# Fitting a helical minibinder to deoxyribose-phosphate aldolase

A tyrosine, offering both an aromatic ring and a hydrogen-bonding hydroxyl, marked the binding site on deoxyribose-phosphate aldolase from Desulfuromonadales. Around it lay arginines, a phenylalanine and loops rich in glycine and alanine. Facing them was an 89-residue minibinder.

Target sequence: MTSPAPFIDHTLLQAVATTADIHRLCEEAVEYGFAAVCIPPVYVTQAADLLYGSGVAVATVVGFPLGYQPPAQKAAEAAAAVSAGAGEIDMVIHLGAVREGRFDAVTEEIRQVVRAARGAVVKVIIECCYLGDDQKRTLVDCVVAGGAAYVKTSTGFGSGGATLDDVRLLVTAAAGRIQVKAAGGIRDWSACQPLLAAGATRIGTSAGIAIVAGWQASLGGCQ

Starting binder: MSRRERARRRRVRIYRRRFRLFVKRELRQFNAMYPEPTVEQLEEFKRWIRDLLQGFADMNDESVEPVDEVLEEFEREFDRRIEEAKRRE

That tyrosine, target Y150, met E26 and Q29 of the binder's first helix. Each mutant below was made from the running best and compared with it. All structures and binding effects here were predicted, and none was measured.

## A32->E

A32->E left the design a far weaker predicted binder. In helix 1, A32 had rested against target F7 and made a backbone hydrogen bond to target T2. The mutant could not be placed reliably, perhaps because a larger, charged side chain did not suit that close, nonpolar contact.

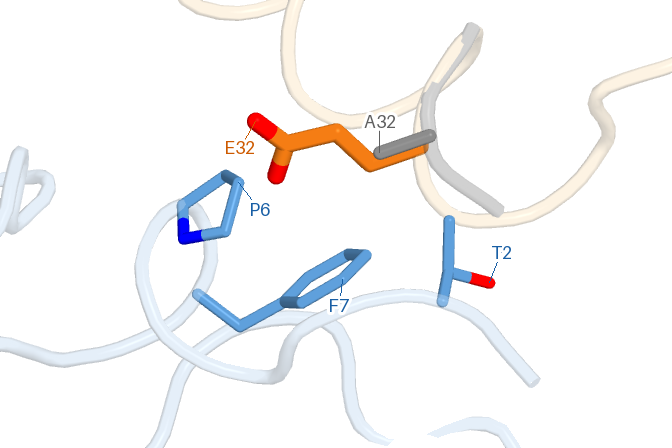
A32->E overlaid on the earlier pose, with the old side chain in gray, the new in orange, and target T2, P6 and F7 in blue. In every panel, a dashed line is a polar contact in that particular model; the description keeps to bonds found in a majority of the models.

## S63->Q

Against the running best, S63->Q was predicted to give a better binder, and it was carried forward. The helix 3 serine had made no lasting contact, whereas glutamine hydrogen-bonded to the backbone of target R118, probably thanks to its longer reach. Binder Q29 also traded its hydrogen bond with target P6 for bonds with T201 and R202.

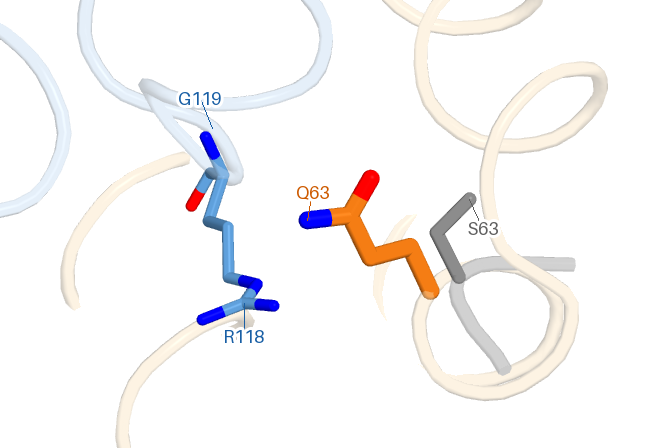
S63->Q beside target R118 and G119.

## F22->V

In the F22->V mutant, predicted recognition of the target was far poorer. F22, in helix 1, had lain against V121 on a target strand, and with valine no dependable binding mode emerged. Valine is also hydrophobic, but was probably too short to fill the space.

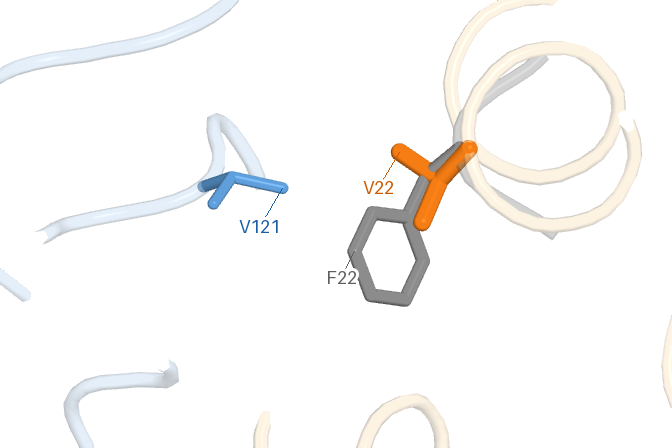
F22->V beside target V121.

## Y15->Q and M59->H

By the model's reckoning, the mutant with Y15->Q and M59->H was a far weaker binder than the running best. Y15 in helix 1 had only grazed target R118, while M59 in helix 2 had leaned on target V114. Both replacements were more polar, but the mutant's placement was uncertain and neither could be blamed alone.

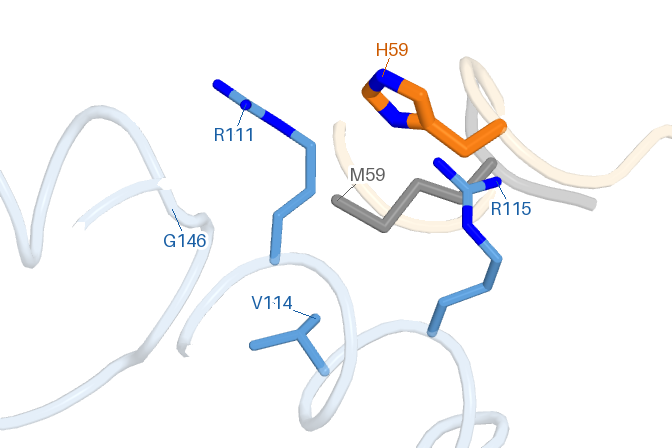
M59->H overlaid on the earlier pose, with target R111, V114, R115 and G146.

## M33->W

The takeaway for M33->W was that predicted binding deteriorated sharply. M33, late in helix 1, had nestled against target F7, and the mutant found no convincing fit. A rigid, bulky indole may have been unable to settle where flexible methionine could.

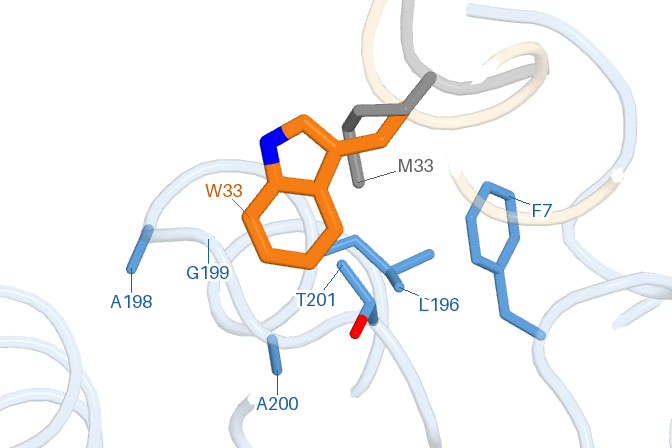
M33->W overlaid on the earlier pose, near target F7, L196 and T201.

## R17->F

R17->F rendered the binder far less potent at binding in the prediction. The helix 1 arginine had lain against the target's Y52, and phenylalanine kept no consistent contact. Arginine pairs well with aromatic rings, though that loss alone hardly explained so large a drop.

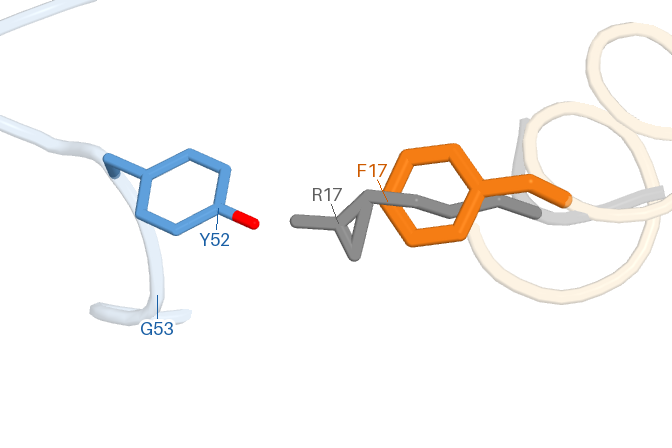
R17->F with target Y52 and G53.

## F56->A

F56->A made the design a much weaker binder in the model. The helix 2 ring had covered target G119, and without it the binder's position became uncertain. Glycine leaves its backbone open to a large side chain, and alanine probably could not reach it.

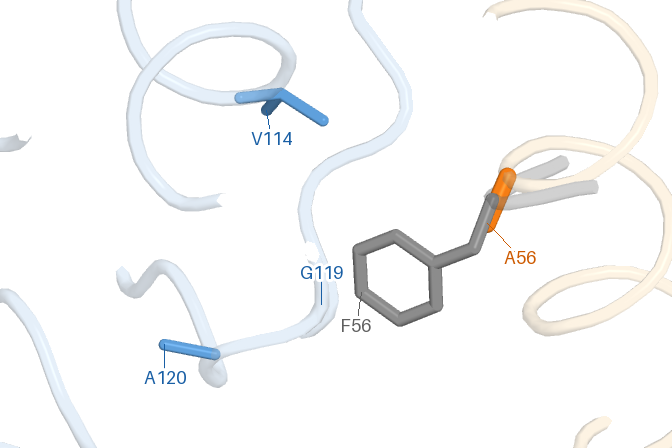
F56->A with target V114, G119 and A120.

## L52->Y

Compared with the running best, L52->Y was predicted to yield a far better binder, and it was kept. In helix 2, leucine had touched target A149, while tyrosine spanned both A148 and A149. The broad ring plausibly covered this loop of small residues more fully. Elsewhere, binder R25 gained a hydrogen bond to the backbone of target G55, although binder E26 lost its salt bridge to target R202.

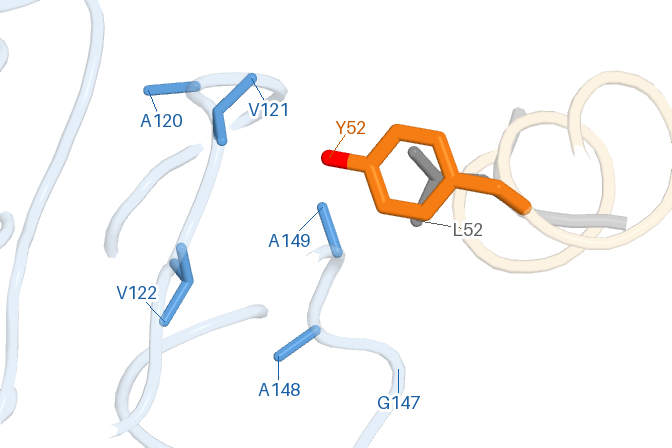
Binder L52->Y with target V122, G147, A148 and A149.

## Q29->I and F56->L

With Q29->I and F56->L together, predicted recognition was better, and both were carried forward. In helix 1, I29 gave up glutamine's hydrogen bonds to target Y150 and T201 but fitted against F7, T201 and R202, and the salt bridge from binder E26 returned. L56 only brushed target V114, G119 and G147. Nonpolar packing at position 29 may have driven the gain, but neither substitution was tested alone.

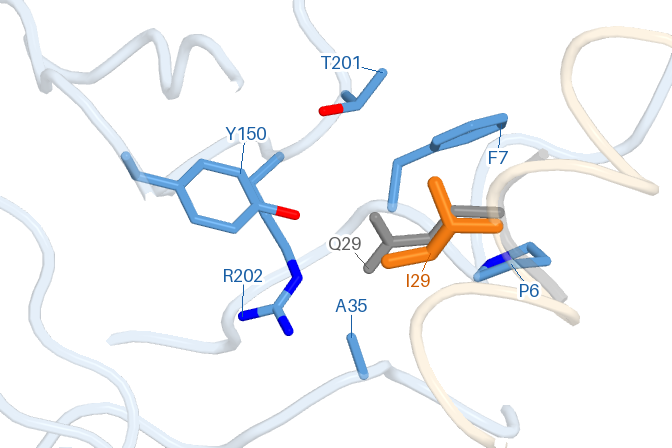
Q29->I among target F7, Y150, T201 and R202.

## F19->Q

The model rated the F19->Q mutant a weaker binder than the running best. F19 in helix 1 had sat over target G119, while glutamine held no stable contact. Binder Y15 and R18 picked up contacts with that glycine, but apparently could not replace the ring.

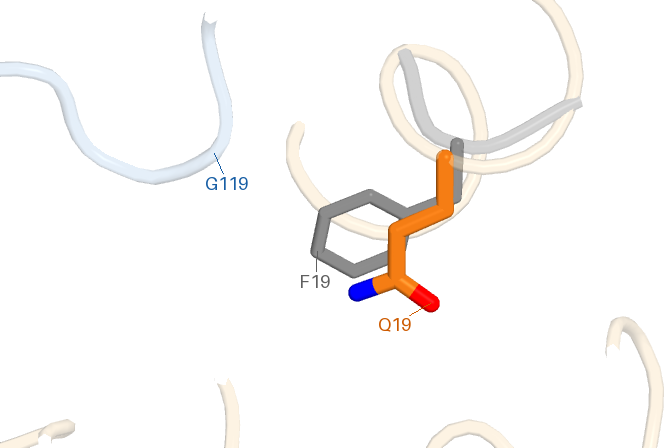
F19->Q beside target G119.

## R25->K

For R25->K, predicted binding held about steady, and the running best kept arginine. In helix 1, R25 had hydrogen-bonded to the backbones of target A35 and G55, pressed against A35 and A57, and formed a salt bridge with E88, while lying near the like-charged R202. Lysine retained just the hydrogen bonds, suggesting that they mattered most or that reduced repulsion offset the losses.

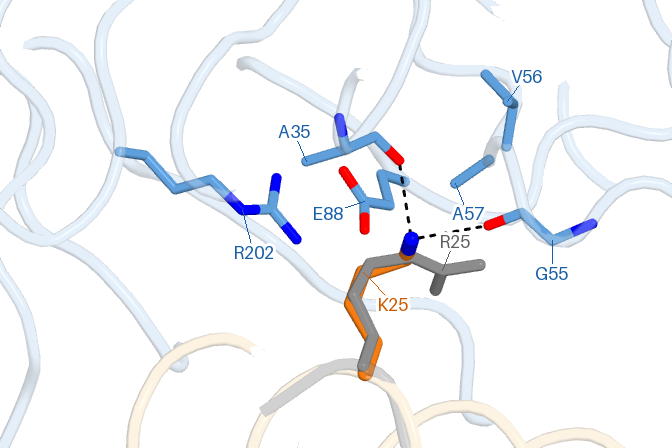
R25->K among target A35, G55, A57, E88 and R202.

## R25->F

R25->F left the binder less potent at binding, as modelled. Phenylalanine merely skimmed target A35 and E88, with neither the backbone hydrogen bonds nor the salt bridge. Alongside the lysine result, this suggested a need for a long, positively charged hydrogen-bond donor.

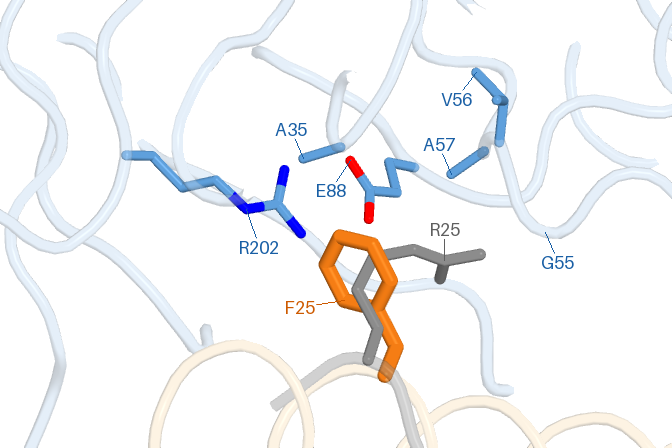
R25->F among target A35, G55, A57, E88 and R202.

## Y15->D

Y15->D produced a weaker predicted binder. Tyrosine had rested on target R118, whereas aspartate made no persistent contact, and binder R18 lost its hydrogen bond to the R118 backbone. An opposite charge on so short a side chain was apparently no substitute for the ring.

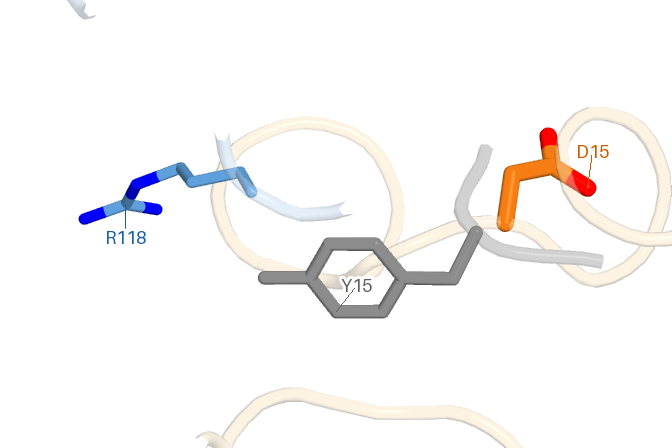
Y15->D beside target R118.

## M33->K

Against the running best, M33->K was predicted to leave binding essentially unchanged, so methionine stayed. Lysine kept the contact with target F7 and exchanged the one with T201 for a hydrogen bond to the backbone of target L196. Its slender, flexible chain probably mimicked methionine in a way tryptophan could not.

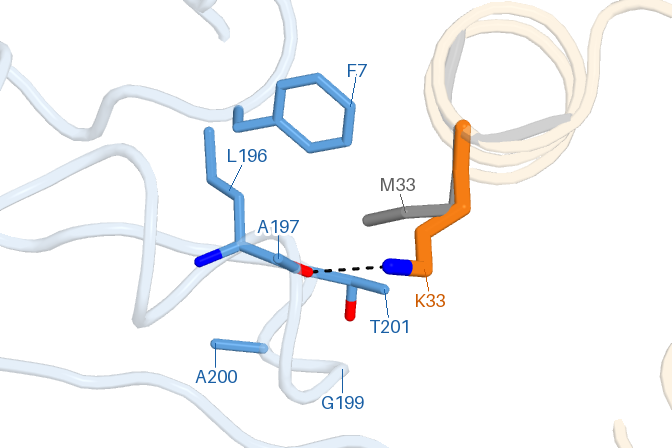
M33->K near target F7, L196 and T201.

## W48->T and Y52->L

In the mutant with W48->T and Y52->L, computed recognition was far poorer. W48 in helix 2 had lain against target R177 and Q179 and hydrogen-bonded to the R177 backbone, while threonine offered only a bond to the backbone of target G176. Binder L52 kept target A149 but lost A148. Undoing the earlier tyrosine gain probably hurt, so the share due to W48->T remained unclear.

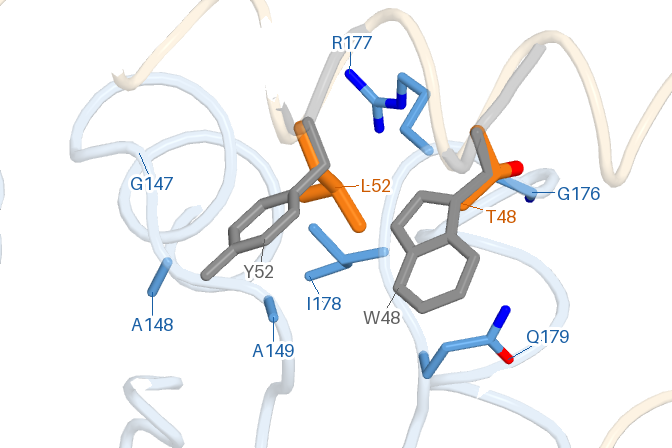
W48->T and Y52->L with target A148, A149, G176, R177 and Q179.

## The best design

The best design carried Q29->I, L52->Y, F56->L and S63->Q. It was predicted to bind far better than the start, with a confidently modelled interface.

Final binder: MSRRERARRRRVRIYRRRFRLFVKRELRIFNAMYPEPTVEQLEEFKRWIRDYLQGLADMNDEQVEPVDEVLEEFEREFDRRIEEAKRRE

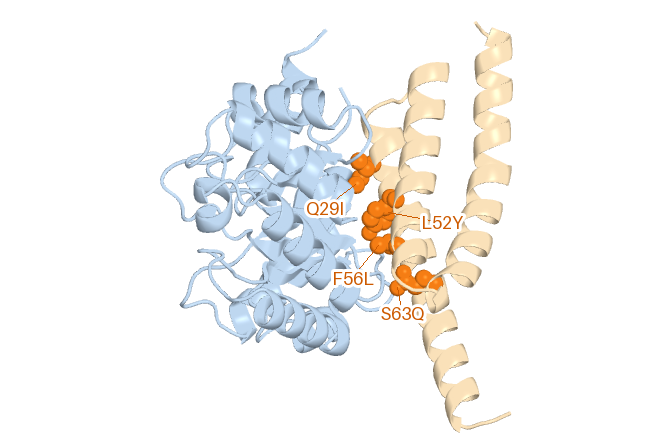
The whole final complex, with the target in pale blue, the binder in pale orange and the side chains changed from the start as orange spheres.

## What this target wants

The predictions favored broad side chains over the target's small residues: binder F19 on G119, F22 on V121, and Y52 across A148 and A149. They also favored binder Y15 against target R118, Q63 reaching that residue's backbone, and arginine over phenylalanine at position 17. Binder E26, W48 and M59 made contacts throughout, though their individual worth was not isolated.

Around target F7, the preferred binder had a small residue at 32, a flexible methionine or lysine at 33, and isoleucine at 29, which was tested only alongside leucine at 56. Position 25 called for arginine or lysine to donate hydrogen bonds to the target backbone.

The predictions argued against glutamate at 32, tryptophan at 33 and phenylalanine at 25. They likewise disfavored shrinking 22 to valine or 56 to alanine, and trading the rings at 15 and 19 for smaller polar side chains.